# A minibinder at the phosphate-binding loop of a phosphatase

At the heart of this site sat an arginine, closing a cysteine-bearing loop of the kind many phosphatases use to cradle phosphate. Our target was a protein-serine/threonine phosphatase from Protostomia, and the binder was a helical miniprotein of 66 residues. Every structure and binding verdict here came from computation, and none was checked by experiment.

The target sequence: MDLAMFSQIAEITNSLYLSSAAAVRGEKIRSLGITHIINVTLEIPNLQLPNLECIQIRIDDSPSASLGLYFDRCADKINMVDRKGGKTLVHCVAGVSRSASICIAYLMKYHRLTLEQAYRHVKRRRSVIHPNVGFWRQLIDYERRLFGRTTVKMVESSIGWIPDVYYQETKSMMWFPTSSPRFGY

The starting binder: RSALIRKLQRKVVRQYYEAQQSEDDDAFEKFKEKFSGKKLAKILELIDDDDVGGDFVVFLLYLISE

The two are predicted to dock like this:
Amino acid sequence: MDLAMFSQIAEITNSLYLSSAAAVRGEKIRSLGITHIINVTLEIPNLQLPNLECIQIRIDDSPSASLGLYFDRCADKINMVDRKGGKTLVHCVAGVSRSASICIAYLMKYHRLTLEQAYRHVKRRRSVIHPNVGFWRQLIDYERRLFGRTTVKMVESSIGWIPDVYYQETKSMMWFPTSSPRFGY
Amino acid sequence: RSALIRKLQRKVVRQYYEAQQSEDDDAFEKFKEKFSGKKLAKILELIDDDDVGGDFVVFLLYLISE
């Protein structure tokens, strides 16, 4: 895992950024021209700066948390901000699960990407993303609702049910480094 | 047990964020004194992957590496 990426802000589209909370600093926000923040945490209060609109989505990074209830609202907000010439930053604590899932949902709804395509796009821009399996189930349901079909399915593995797109990633980590602790990979 | 871990997650994450955003030049060093690498490693050992998503785990690994 490249931990240097933790403090970086990933550009997902011209108007959409994804990061950890650690990367959310006033100077950086201003330099990128970010006008709106979607804070997907229970843990962190919204940054308070002039001319910056922040909303907080109070959801844990837990497979049982209903993040999917917010997919449309967040995606519509990101799109509306883009149409007004603004830029949105979506963050959670580490920028790997909650906020990544929101970015994926937006790409499906407004860029008409399949779930597999949206995940690959975000993963290419921020290699540390790893939505939890409950959020994957909710993203799969969202794709079905948007397009009437799905491109990712849950499969059984040695570590439980995972999305099929993780199979090669998980196989690489779980089969080779047996001396390494399991850390959300 | 998961409620305890989530409460601890909120405490560590919130204080880190507050220290990072503080106008006090010493704030982050004070945070590091309170949440030393050894203490953070102990917190990491308490986490069951089933109870907490990878978000907090990645955060702890980042903090330990600093």
């Amino acid at each position: 895992m490249d931990l240097a990426m933790f403090s970086q802000i990933a550009e997902i589209t011209n108007s959409l950024y994804l990061s950890s909370a650690a990367a959310v600093r006033g100077e950086k926000i201003r330099s990128l021209g970010i006008t709106h923040i979607i804070n997907v945490t229970l843990e962190i209060p919204n940054l308070q700066l002039p001319n910056l609109e922040c909303i907080q989505i109070r959801i844990d990074d837990s497979p049982s948390a209903s993040l999917g209830l917010y997919f449309d609202r967040c995606a519509d907000k990101i799109n509306m901000v883009d149409r007004k010439g603004g830029k949105t930053l979506v963050h959670c604590v580490a920028g790997v699960s909650r906020s990544a899932s929101i970015c994926i949902a937006y790409l499906m709804k407004y860029h008409r990407l399949t779930l597999e395509q949206a995940y690959r796009h975000v993963k290419r821009r921020r290699s540390v993303i790893h939505p939890n399996v409950g959020f994957w189930r909710q993203l799969i349901d969202y794709e079905r609702r948007l397009f009437g079909r799905t491109t990712v399915k849950m499969v059984e593995s040695s570590i439980g049910w995972i999305p099929d797109v993780y199979y090669q990633e998980t196989k690489s980590m779980m089969w080779f480094p047996t001396s390494s602790p399991r850390f959300g990979y | 047990r998961s409620a305890l871990i989530r409460k601890l997650q909120r405490k560590v994450v919130r204080q880190y964020y507050e220290a990072q955003q503080s106008e006090d030049d010493d704030a982050f060093e004070k945070f590091k004194e309170k949440f030393s690498g050894k203490k953070l490693a102990k917190i990491l050992e308490l986490i069951d992957d089933d109870d907490v998503g990878g978000d907090f785990v990645v955060f702890l690994l980042y903090l330990i590496s600093e």

That arginine was the target's R98. The binder's D55, in helix 4, formed a salt bridge with it and hydrogen-bonded to the loop backbone at V93, A94 and G95. The binder's V58, F59 and Y62 gathered around target F6, while helix 1 ran past target D60, E43, I44, P45 and A22. Each mutant was built on the running best and compared with it.

## The loop and the neighbouring hydrophobic surface

We began with Y17L, L44V, D55L and L61V, predicted to bind more weakly than the starting design. The mutant could not be placed on the target with confidence. Leucine at binder position 55 could supply neither the aspartate's charge nor its side-chain hydrogen bonds, a plausible cause, although Y17L also removed a ring from target I44 and P45.

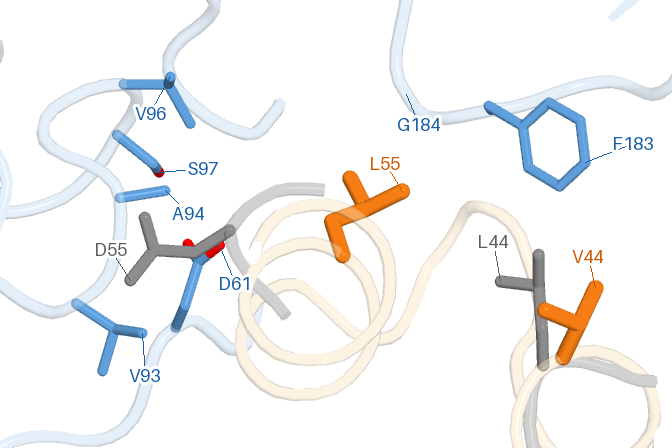
D55L and L44V laid onto the earlier design's pose near target D61, V93, A94 and V96, with old side chains gray, new ones orange and target residues blue. Each close-up shows one of several predicted models, with close polar atoms joined by dashes; the discussion ignores those that don't recur across predictions.

What Y16W with Y17F did to predicted binding was improve it greatly, and this became the running best. The binder's Y16 had rested on target A22; tryptophan also reached F6 and A21. The ring at binder position 17 kept I44 and P45 and added V24. Broader nonpolar coverage probably outweighed a lost hydrogen bond from binder Q20, though the credit belonged to the pair.

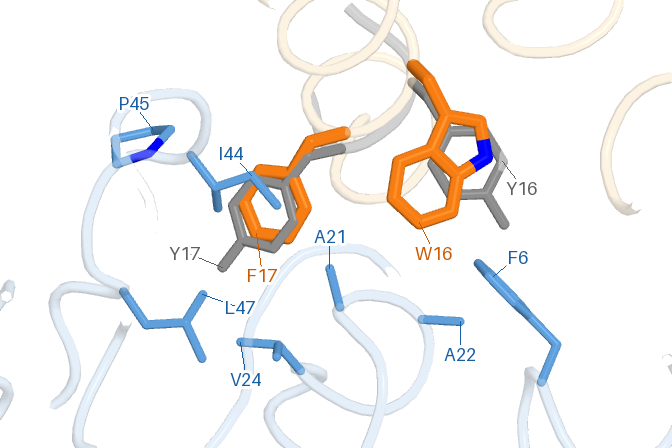
Y17F and Y16W beside target F6, A21, A22, V24, I44 and P45.

R6K with Y62W brought a predicted gain in affinity, and both were carried forward. The binder's R6 had by then merely leaned against target D60, whereas lysine made a salt bridge. At binder position 62, the larger ring stretched from target F6 to A22, and binder V58 regained a contact with F6 that had lapsed.

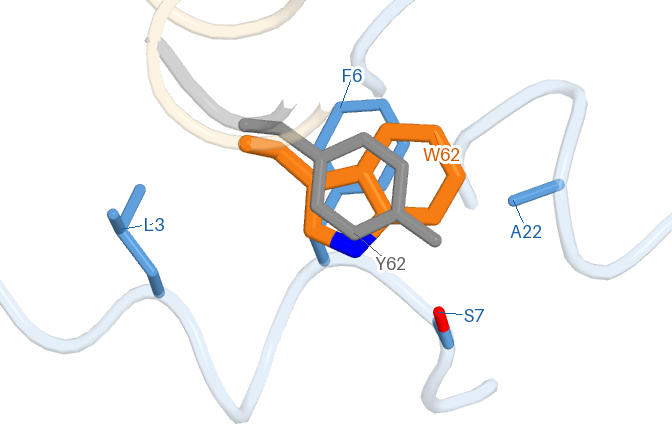
Y62W with target L3, F6, S7 and A22.

## The binder's footholds around the site

The mutant W16F, D51N, G54W, D55L was rated as sharply affinity-lowering in the prediction, so it was set aside. No reliable binding mode emerged. It again took the binder's carboxylate away from target R98, but it also shrank the ring over A21 and A22 and replaced a glycine beside D61 with a bulky residue, so the blame could not be assigned.

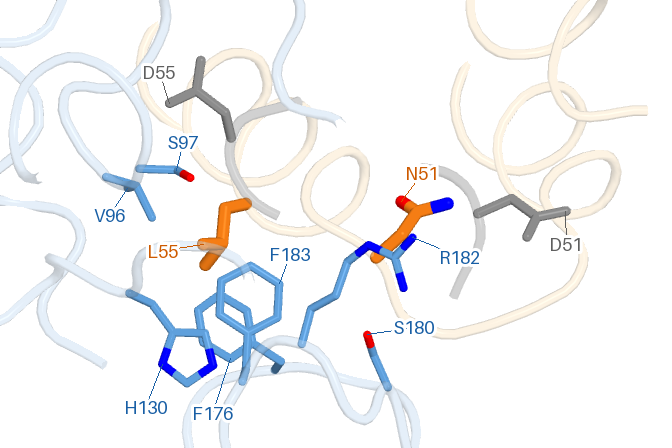
D55L and D51N laid onto the earlier design's pose, with target V96, S97, H130 and F176.

For R10N with Q21I, modelled binding was far lower, and the complex became uncertain. The binder's R10 had lain against target E43, and its Q21 had hydrogen-bonded to the backbone of V24. Asparagine has less reach and isoleucine has no polar group, so both footholds may have gone.

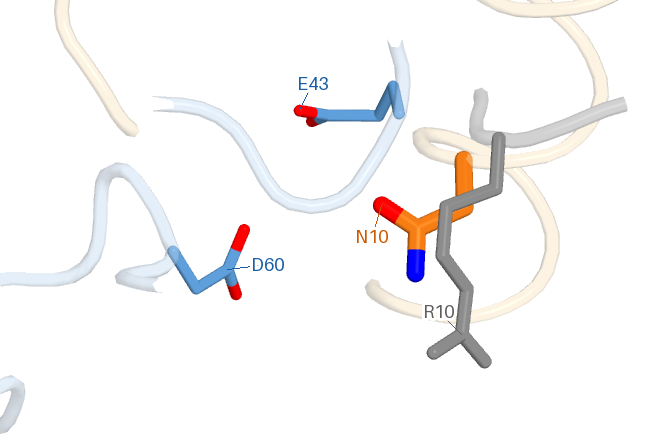
R10N near target E43 and D60.

Against the running best, G53R with F59L was predicted to be much weaker, again without a trustworthy placement. The binder's G53 had made a backbone hydrogen bond with target D61, and F59 had covered F6 and V93. Arginine may have strained a turn suited to glycine, or leucine may have underfilled the ring's space.

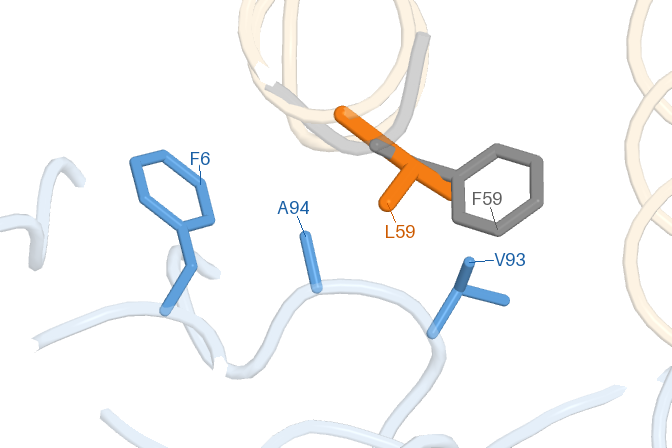
F59L beside target F6, V93 and A94.

The effect of K6R, L44Y, D51N and W62Y was to reduce predicted binding. Reverting binder positions 6 and 62 gave up the salt bridge to target D60 and that ring's contact with A22, consistent with the earlier gain. The binder's Q9 also lost its hydrogen bond to E43. Its new Y44 bonded to target T178, evidently without making up the difference.

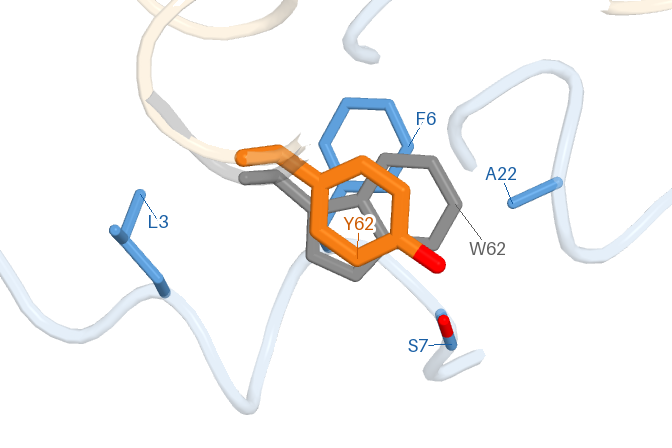
W62Y with target L3, F6, S7 and A22.

## The start of helix 4

Q9T, F17Q, V52P and D55M together produced a large predicted loss of affinity, and the model could not settle on a complex. Methionine offered no charge to target R98, while glutamine replaced the binder's ring on V24, I44 and P45. Either could have been costly, as could shortening the binder's Q9.

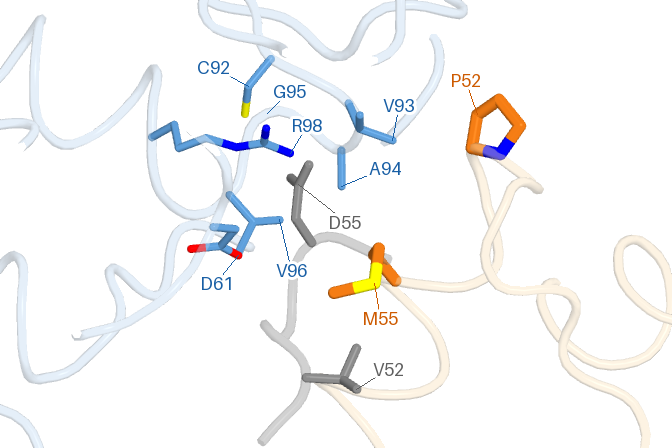
D55M and V52P at target D61 and the loop from C92 to R98.

The mutant R10Y, D51R, G54I, D55E was classed as affinity-enhancing in the prediction and became the running best. The binder's E55 kept the R98 salt bridge, touched C92 and now hydrogen-bonded to the backbone of S97 and R98 in place of G95 and V96. The longer carboxylate seemingly sat deeper, much as a phosphate might.

Meanwhile, the binder's I54 preserved the backbone bond to target D61 and added contact with H130, and Y10 extended from E43 to L42. Binder R51 found no lasting partner. No single mutation could claim the gain.

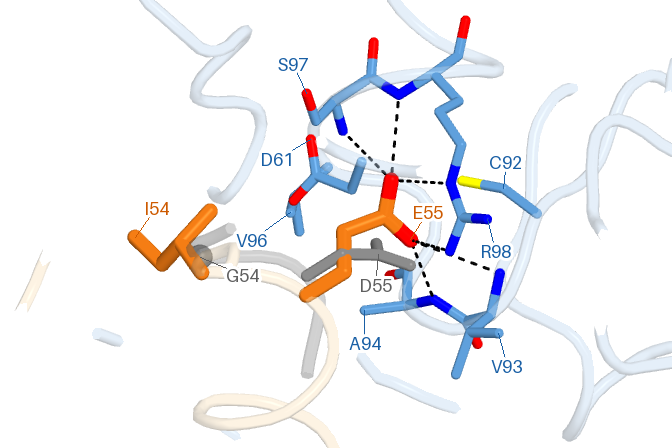
D55E and G54I with target D61, C92, V93, A94, S97 and R98.

## Helix 1 and the edges of helix 4

For F17W with V57E, predicted binding held steady, and the running best stayed. Tryptophan met the same target residues that phenylalanine by then did: A21, V24, I44, P45 and L47. The binder's E57 gained a salt bridge to target R182, but Y10 and Q20 lost contacts, perhaps cancelling any benefit.

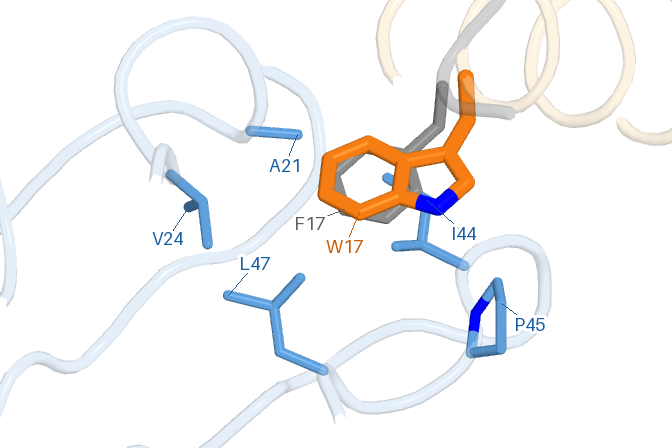
F17W against target A21, V24, I44, P45 and L47.

D50Y with V58I was computed to be about equivalent to the running best and was not kept. Binder position 50 stayed clear of the target either way. Isoleucine added target V96 to valine's contacts with M1, F6 and A94, while helix 1 loosened at A21 and L47.

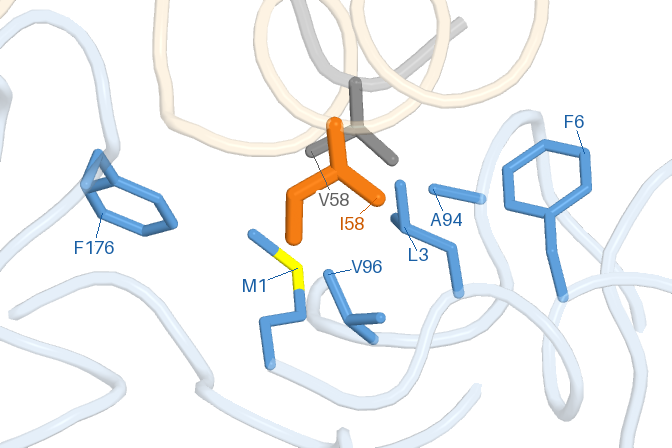
V58I among target M1, F6, A94 and V96.

What V13A with V57E did to modelled binding was reduce it. The binder's V13 had nestled among target E43, I44 and V93, but alanine reached only E43. This time binder E57 made no persistent contact. Since V57E had appeared in a neutral mutant, the lost hydrophobic filling was the likelier cause.

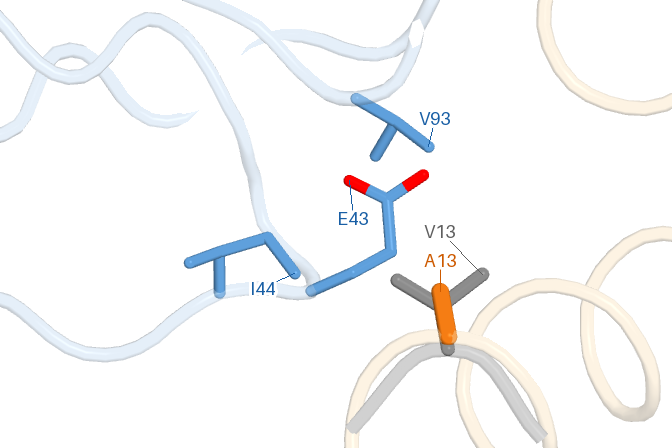
V13A beside target E43, I44 and V93.

F17W, E18D, Q20Y and D49E left predicted affinity near parity, and none was carried forward. Tryptophan again covered the same patch. The binder's Y20 stayed against target A22 and R25, exchanging glutamine's hydrogen bond to the A21 backbone for bonds to A22 and R25. Both acidic swaps lay away from the interface.

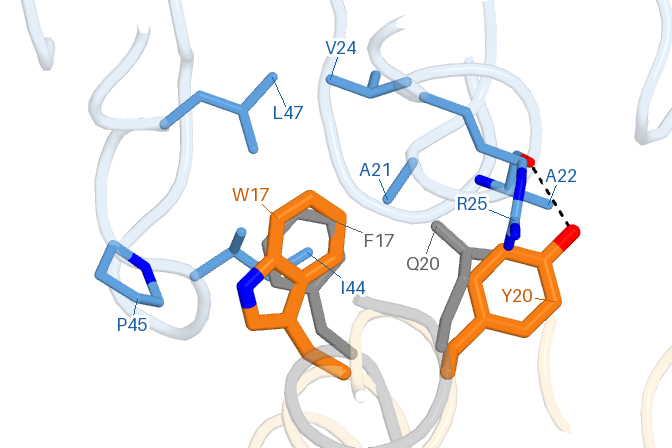
F17W and Q20Y with target A21, A22, V24, R25, I44 and P45.

The prediction marked Q9V with I54N as affinity-lowering. The binder's Q9 had hydrogen-bonded to target E43 and D60, which valine's side chain could not do. At binder position 54, asparagine only grazed target D61 and H130, losing isoleucine's backbone bond and packing. A new bond from binder Y10 to D60 apparently did not compensate.

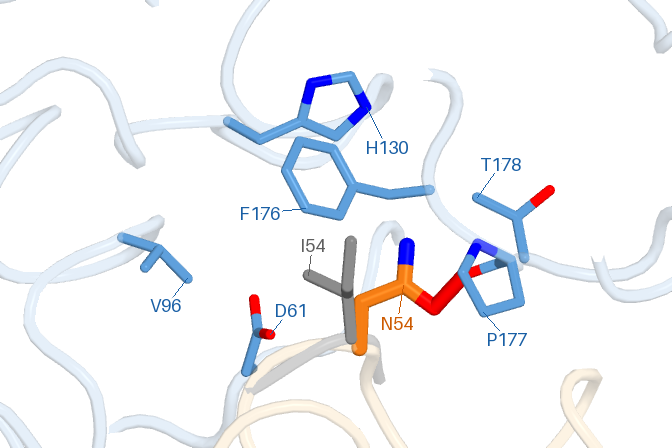
I54N near target D61, V96, H130 and F176.

For Q9Y with I43L, expected binding was lower. Tyrosine merely brushed target E43 and V93, forfeiting glutamine's hydrogen bonds, and helix 1 slipped from L42 and L47. Binder position 43 was off the interface before and after, which pointed toward position 9, although an effect on the binder's fold remained possible.

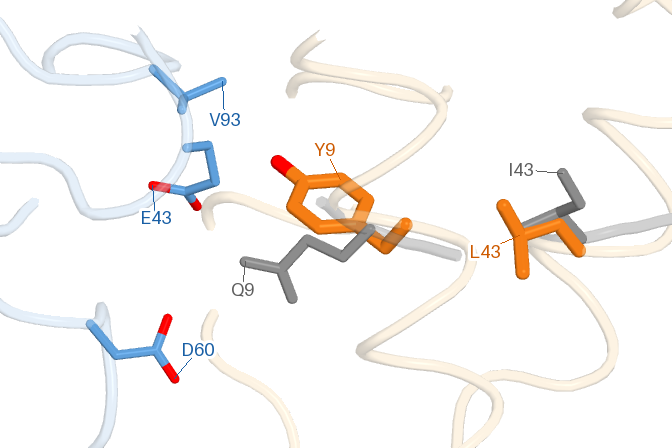
Q9Y near target E43, D60 and V93.

Compared with the running best, R14W with F17S was predicted to bind far more weakly. Of the broad target patch under the binder's F17, serine retained only I44, and binder Q20 lost its hold on A21, A22 and R25. The binder's W14 added E43 to arginine's contact with P45, but probably could not replace the missing ring.

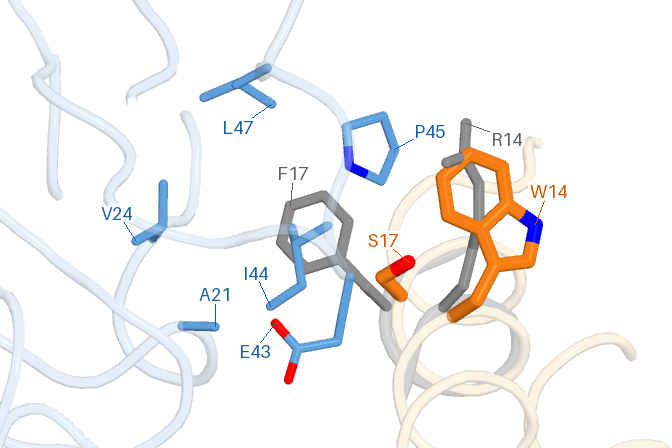
F17S and R14W with target A21, V24, E43, I44, P45 and L47.

## The whole interface

The overall best carried R6K, R10Y, Y16W, Y17F, D51R, G54I, D55E and Y62W. It was predicted to bind far better than the start, with a confidently modelled interface.

Its sequence: RSALIKKLQYKVVRQWFEAQQSEDDDAFEKFKEKFSGKKLAKILELIDDDRVGIEFVVFLLWLISE

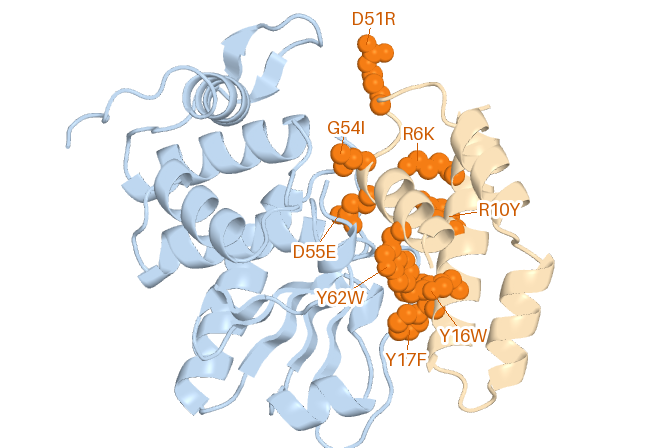
The final complex, with the target pale blue, the binder pale orange and side chains differing from the start as orange spheres.

So what did this target want? The predictions favored a carboxylate at binder position 55, facing target R98 and the loop backbone, with glutamate in the best design. They favored an aromatic ring at binder position 17, where phenylalanine and tryptophan looked comparable, and tryptophans at 16 and 62 around target A22. Nonpolar side chains at binder positions 13, 54, 58 and 59 filled in around the loop and target F6. Along the target's acidic edge at E43 and D60, the preferred design placed K6, Q9 and Y10.

The predictions disfavored mutants that put an uncharged side chain at binder position 55, removed the ring at 17, shrank V13 or replaced Q9. Mutants changing G53 with F59, or pairing R10N with Q21I, also fared poorly. Because mutations always came in groups, these preferences remained inferences about individual positions.